# Reading a nanobody interface on SdhE

The target is SdhE from Alphaproteobacteria, an assembly factor that helps attach FAD to succinate dehydrogenase. Its site is a mostly helical stretch, rich in arginine and aromatic residues, with loop residues at either end. The binder is a nanobody of 122 residues.

Target sequence: MALSKVAGEDISTRRRRLRYRAWHRGMREMDLILGPYVDEHIGTMEEPALDRLEVLMDELDADLLAWILGQEPAPADLDPQLIADLAAHCRERHRT

Starting nanobody: EVQLVESGGGLVQPGGSLTLSCAASGFTISNFVVAWYRQAPGKKRELVAGIDDNGYTHYMDSVKGRFTISRDNAKNSVYLQMNSLRAEDTAVYYCAAMDLSSDGLAYDYDYWGQGTLVTVSS

Folding the sequences together gives this model.
Amino acid sequence: MALSKVAGEDISTRRRRLRYRAWHRGMREMDLILGPYVDEHIGTMEEPALDRLEVLMDELDADLLAWILGQEPAPADLDPQLIADLAAHCRERHRT
Amino acid sequence: EVQLVESGGGLVQPGGSLTLSCAASGFTISNFVVAWYRQAPGKKRELVAGIDDNGYTHYMDSVKGRFTISRDNAKNSVYLQMNSLRAEDTAVYYCAAMDLSSDGLAYDYDYWGQGTLVTVSS
């Protein structure tokens, strides 16, 4: 899937676009995992990290949730550290 | 003056179709996310559908497969095609726009329209 970056675009616009997409996926449970994670981390992500995030965000919510919860193994072509970070973020959110 | 103006609301029978339009004036909508919200009497306003500057779309579950959001940047407008309408779709529909190219926070829409009423009656 083609990345959404625009030639000559300021990186802050791309961060804001991906932030919007993270909160508006259409599955409430996935929004509440990905949205807060992106809010916390996207401000320091450079283009390579934004690329990896966007590739992951192109996946279906049901698949992504199953990977984050450890119900299915994630595809090898996704960033495994990003999946692990999302899983950790999800566990921290639920501790309170 | 900067405005978003919704149009196309009206009375329609269940199973019918309606096209809502959101026309922007005083600014160019191409760099904006545009979303449709609706609010029924006594209920919270809820997000119905949205479209970003690159054509990414999203929908609330209850309207998926029935509603289609689209944008026409040449006409500075966004549309909501509503098919297979149900009584539960009765609400005032608002469009809202959020500038993705500003340095501001991403959480608030910059502009809101006045709303257009959709009534689906049996």

All structures and binding effects here are computed predictions, not laboratory measurements. Numbering runs sequentially along each chain and follows no antibody scheme.

At the start, binder V33, D52, H58 and M98 surround target Y20. Binder D52 and D53 form salt bridges with target R21 and R17, respectively, while CDR3 meets target R16. Each candidate makes a substitution in the baseline, the best nanobody so far, and is compared with it.

## The surface around target R16 and Y20

As far as binding the target goes, D99->Y is predicted to be highly detrimental. In CDR3, D99 hydrogen-bonds through its backbone to target R16, whereas the tyrosine candidate has no reliable placement. Tyrosine has the same backbone atoms, so that contact alone does not explain the loss.

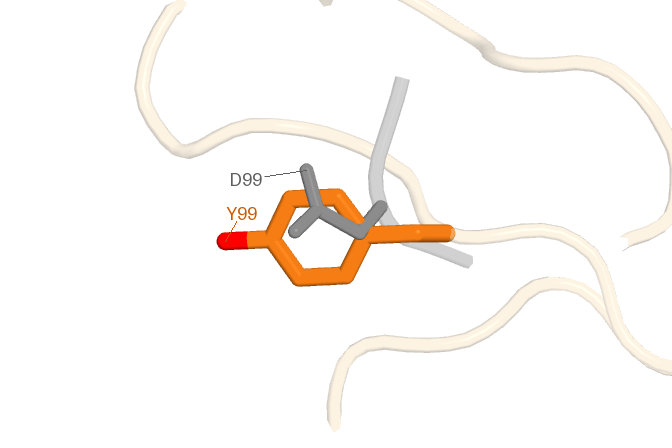
Binder D99->Y, with the old side chain gray and the new one orange; target residues, blue in the close-ups, are too distant to appear here. Dashes in these pictures mark polar contacts in a single prediction; the text goes by what most predictions agree on, which may be fewer bonds.

The G50->V change is expected to hurt binding badly. G50 in CDR2 only grazes target Y20, and with valine the complex becomes uncertain. There may be no room here for a branched side chain.

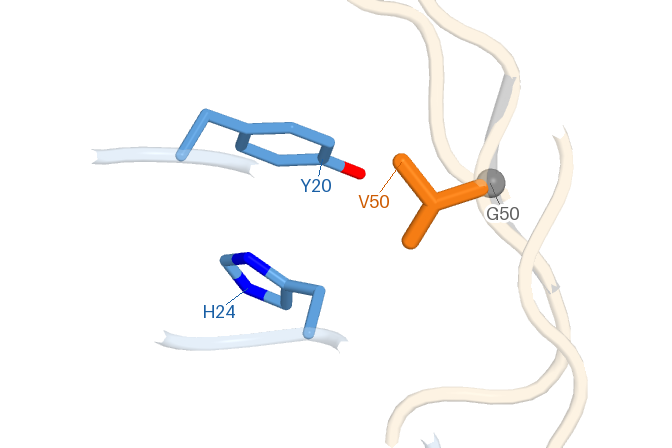
Binder G50->V laid onto the baseline pose, with target Y20 and H24.

Here A106->W keeps predicted binding steady. The CDR3 alanine scarcely reaches target R19, while tryptophan lies against target R19, Y20, W23 and H24. More contact does not automatically make a better design, and alanine stays.

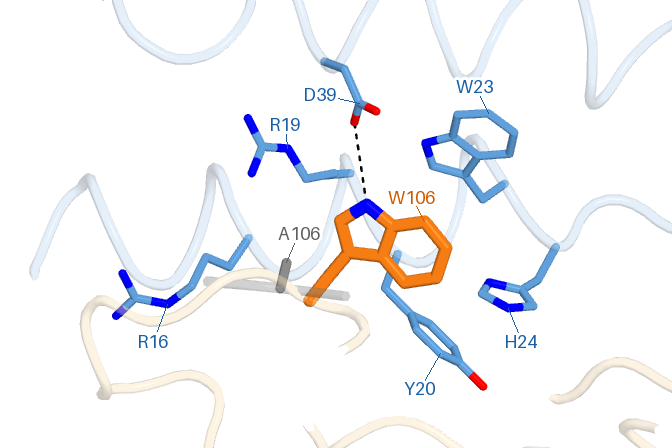
Binder A106->W, with target residues including R19, Y20, W23 and H24.

Relative to the baseline, H58->L is predicted to be very detrimental to binding. H58 in CDR2 hydrogen-bonds to target Y20 and rests against both it and target H24. Leucine yields no dependable arrangement, perhaps because its side chain cannot form a hydrogen bond.

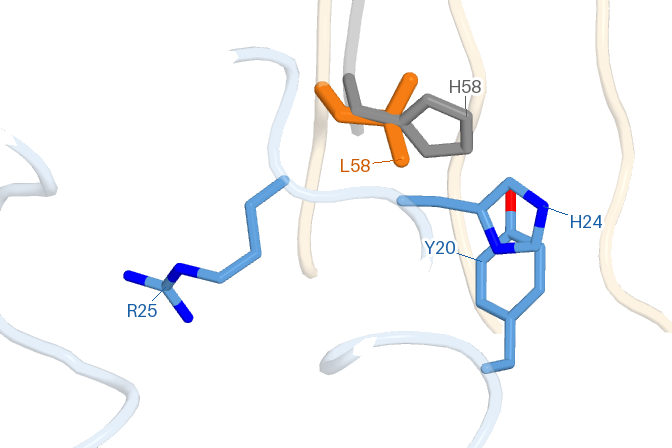
Binder H58->L, with target Y20, H24 and R25.

With L100->G in place, the modelled binder falls far short of the baseline. L100 in CDR3 leans on target R16 and R17, whose long side chains offer nonpolar surface despite their charged tips. Glycine removes that cover and adds flexibility, either of which could explain why its complex is poorly defined.

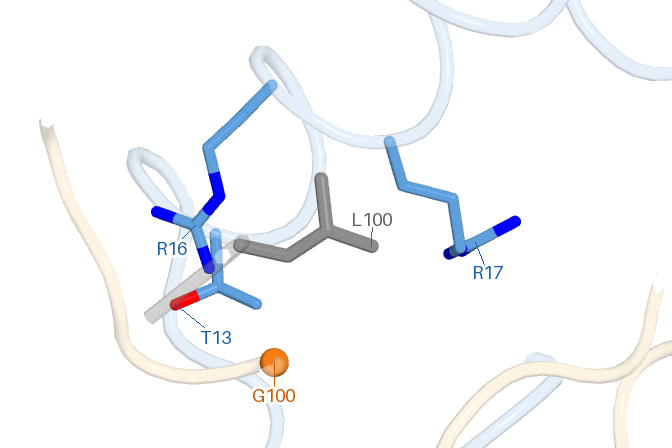
Binder L100->G, with target T13, R16 and R17.

For predicted binding, A35->Y is strongly detrimental. A35 in CDR1 lightly brushes target Y20, and the tyrosine candidate cannot be placed with confidence. The large ring probably crowds its surroundings.

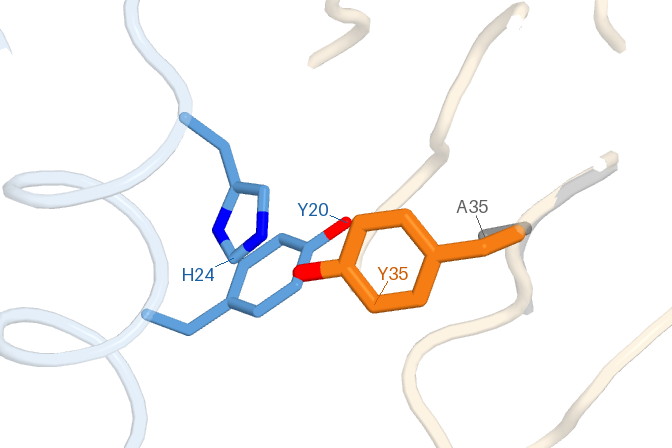
Binder A35->Y laid onto the baseline pose, with target Y20 and H24.

## Along the site from target T13 to H24

The S101->T change is computed to be neutral for binding. Both small hydroxyl residues make only glancing contact from CDR3 to target T13. Elsewhere, binder K64 gains a hydrogen bond to the backbone of target G26, and binder D53 no longer sits near the like charge of target E9, without net benefit.

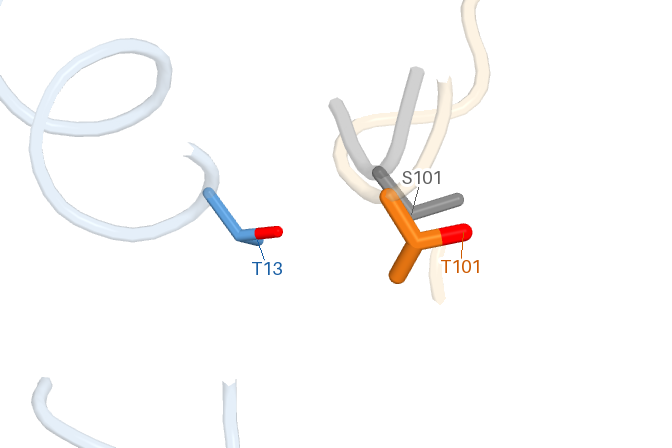
Binder S101->T, with target T13.

Here Y109->F leaves expected binding about level. Y109 in CDR3 skims target Y20 and H24, and phenylalanine makes no lasting contact. The hydroxyl seems to contribute little.

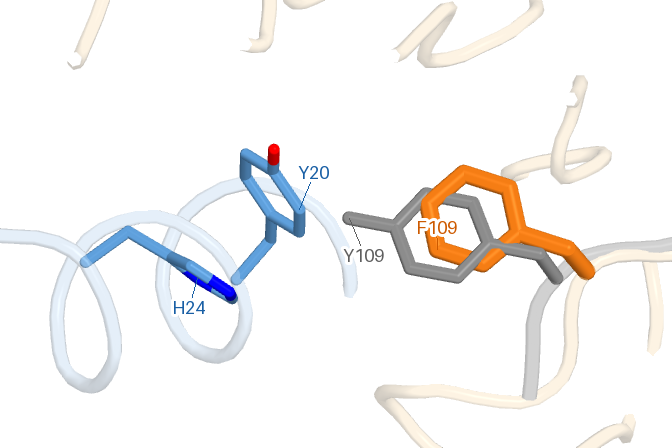
Binder Y109->F, with target Y20 and H24.

Compared with the baseline, Y56->L is predicted to be detrimental to binding. Y56 in CDR2 lies along target R21 and hydrogen-bonds to the backbone of target H24. Leucine leaves the binding geometry unresolved, plausibly because it offers neither a flat ring nor a polar group.

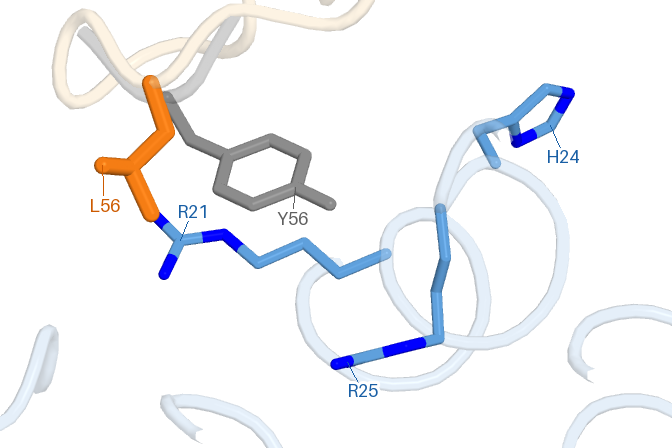
Binder Y56->L laid onto the baseline pose, with target R21, H24 and R25.

With M98->Y in place, the binder is predicted to match the baseline. M98 in CDR3 contacts target Y20, and tyrosine reaches target R16 as well. Binder Y109 gains packing and a hydrogen bond with target Y20, but binder S102 loses a hydrogen bond to target R16. These changes may cancel, and the starting design remains the baseline.

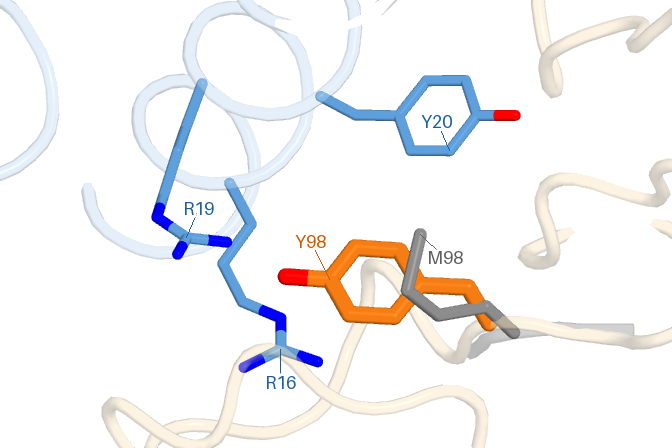
Binder M98->Y, with target R16, R19 and Y20.

As far as predicted binding goes, Y56->W is beneficial. Tryptophan gives up the hydrogen bond to the backbone of target H24 but spreads across target Y20, R21 and H24. Taken with the leucine result, this suggests that a broad aromatic face, well suited to arginine and other rings, matters more than that bond. This candidate becomes the baseline.

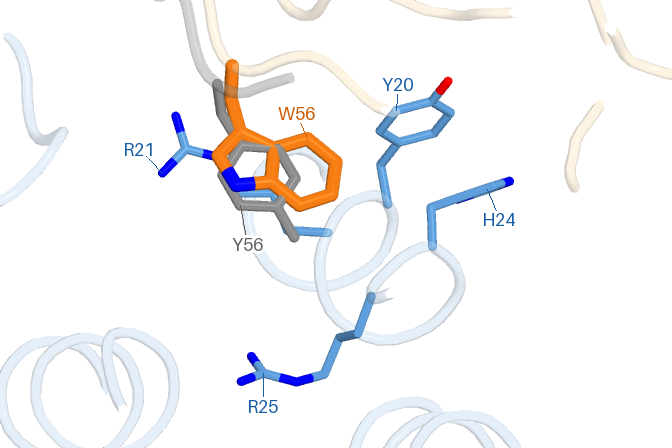
Binder Y56->W, with target Y20, R21, H24 and R25.

## CDR3 beside target R16

The G104->S change is predicted to help binding. Glycine sits at the fringe of target R16 and R19, and serine only brushes target R16. Binder Y107 gains a hydrogen bond to the backbone of target Y20, while binder M98 loses its packing there and binder S102 loses a hydrogen bond to target R16. Serine's own contacts do not explain the gain, though it may restrain the loop. S104 joins W56 in the baseline.

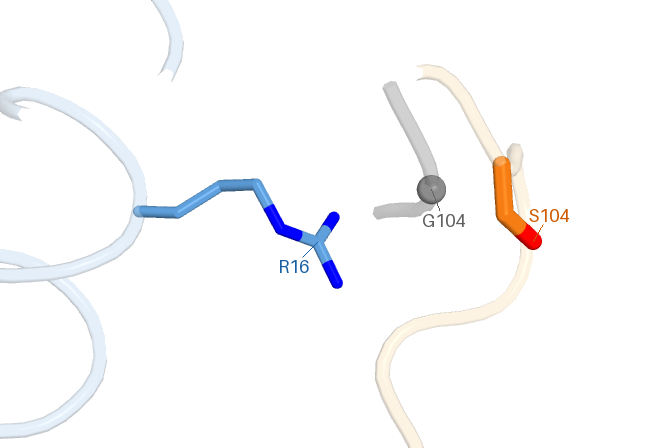
Binder G104->S, with target R16.

Here L100->F sharply lowers computed binding. Phenylalanine keeps leucine's contacts with target R16 and R17, reaches target Y20, and hydrogen-bonds through its backbone to target R16. Binder M98 returns to target Y20, but binder Y107 loses its bond to that residue's backbone. Since glycine also fares badly, this position seems to need a nonpolar side chain of moderate size.

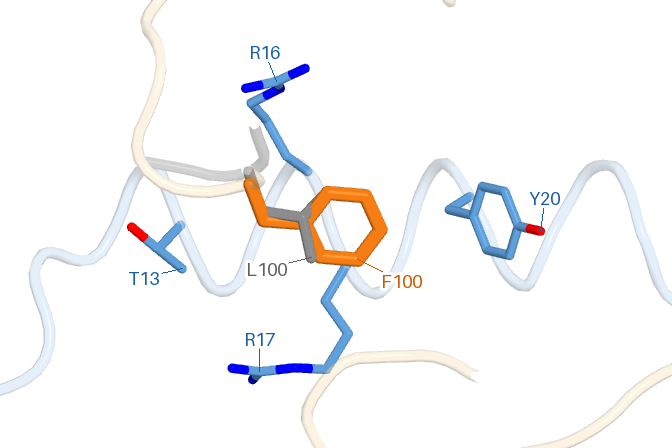
Binder L100->F, with target T13, R16, R17 and Y20.

## CDR2 beside target H24

Relative to the baseline, H58->K is expected to be severely detrimental to binding. Lysine abandons histidine's contacts with target Y20 and H24, instead lying against target R25 and hydrogen-bonding to its backbone. Binder W56 also loses target H24, although binder L47, D52 and M98 gain packing. The lost ring contacts, and perhaps a positive charge near so many arginines, may account for the cost.

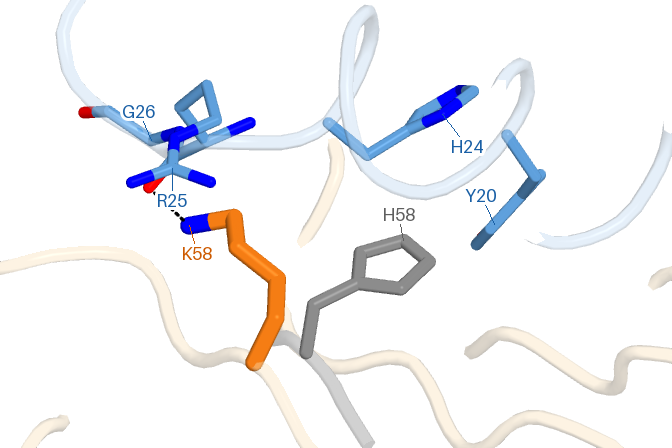
Binder H58->K, with target Y20, H24, R25 and G26.

With G50->W in place, the binder is predicted to underperform the baseline by a wide margin. Where glycine hardly meets the target, tryptophan presses against target Y20, R21 and H24 and hydrogen-bonds to the last one's backbone. However, the pose shifts: binder W56 loses target Y20 and H24, and binder H58 trades its hydrogen bond with target Y20 for one to the backbone of target R25. As with valine, added bulk appears to prevent a close fit.

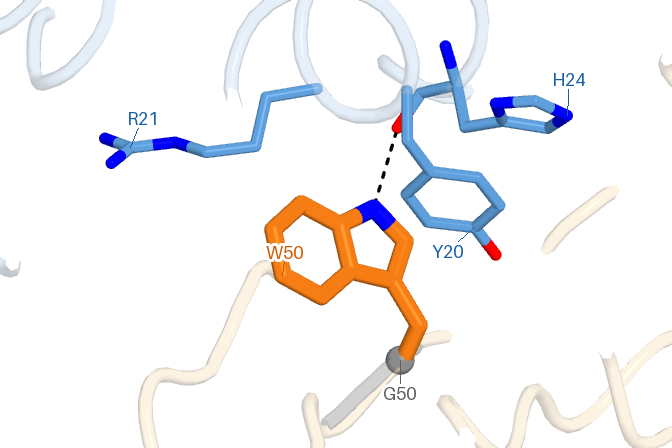
Binder G50->W, with the baseline binder laid onto the new pose beside target Y20, R21 and H24.

## Either side of target Y20

In terms of modelled binding, Y107->L is beneficial. Y107 in CDR3 hydrogen-bonds to the backbones of target R16 and Y20 and rests on target R19 and Y20. Leucine drops those bonds and settles against target R16 and R19. Binder M98 regains target Y20, and the backbone of binder L105 gains a hydrogen bond to target R19. The smaller side chain may let the whole loop seat better, and L107 is carried forward.

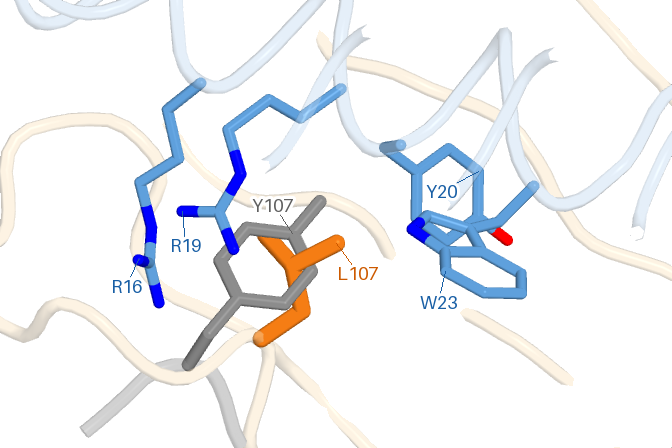
Binder Y107->L, with target R16, R19, Y20 and W23.

The H58->T change is predicted to be neutral for binding. Threonine loses histidine's contacts with target Y20 but stays against target H24 and hydrogen-bonds to its backbone. Leucine and lysine, tried on earlier baselines, both fare far worse, so a compact polar residue that holds target H24 may be what counts. The baseline keeps H58.

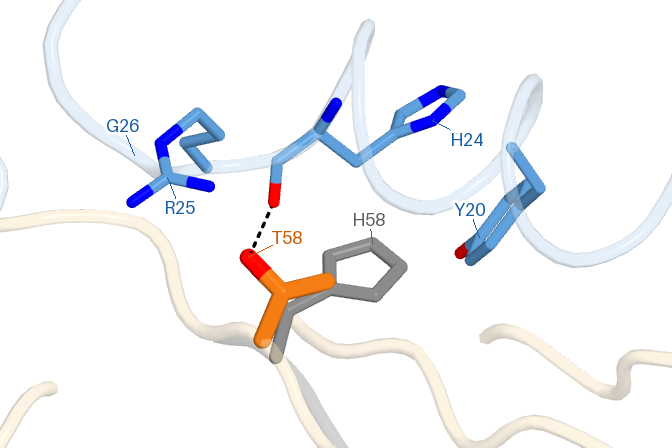
Binder H58->T, with target Y20, H24, R25 and G26.

## The whole interface

The best design in the series carries Y56->W + G104->S + Y107->L. It is predicted to bind far better than the start, and its interface is modelled with confidence.

Final nanobody: EVQLVESGGGLVQPGGSLTLSCAASGFTISNFVVAWYRQAPGKKRELVAGIDDNGWTHYMDSVKGRFTISRDNAKNSVYLQMNSLRAEDTAVYYCAAMDLSSDSLALDYDYWGQGTLVTVSS

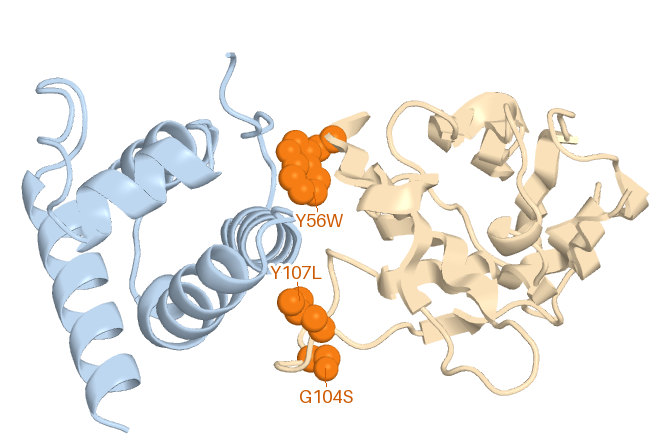
The final complex, with the target pale blue, the binder pale orange and the side chains that differ from the start as orange spheres.

The predictions favor a binder that covers target Y20, R21 and H24 with CDR2, using a broad aromatic at position 56, histidine or threonine at 58, and glycine at 50. In CDR3 they favor leucines at 100 and 107 against target R16, R17 and R19, with aspartate at 99 and serine at 104. That loop also offers backbone hydrogen bonds to target R16 and R19. The salt bridges from binder D52 and D53 persist, although no substitution tests them.

The predictions disfavor bulk at binder positions 35 and 50, leucine at 56, leucine or lysine at 58, tyrosine at 99, and glycine or phenylalanine at 100. Extra aromatic contact at 98 or 106 brings no clear gain, so a large ring seems worthwhile only where it suits both the target surface and its binder neighbors.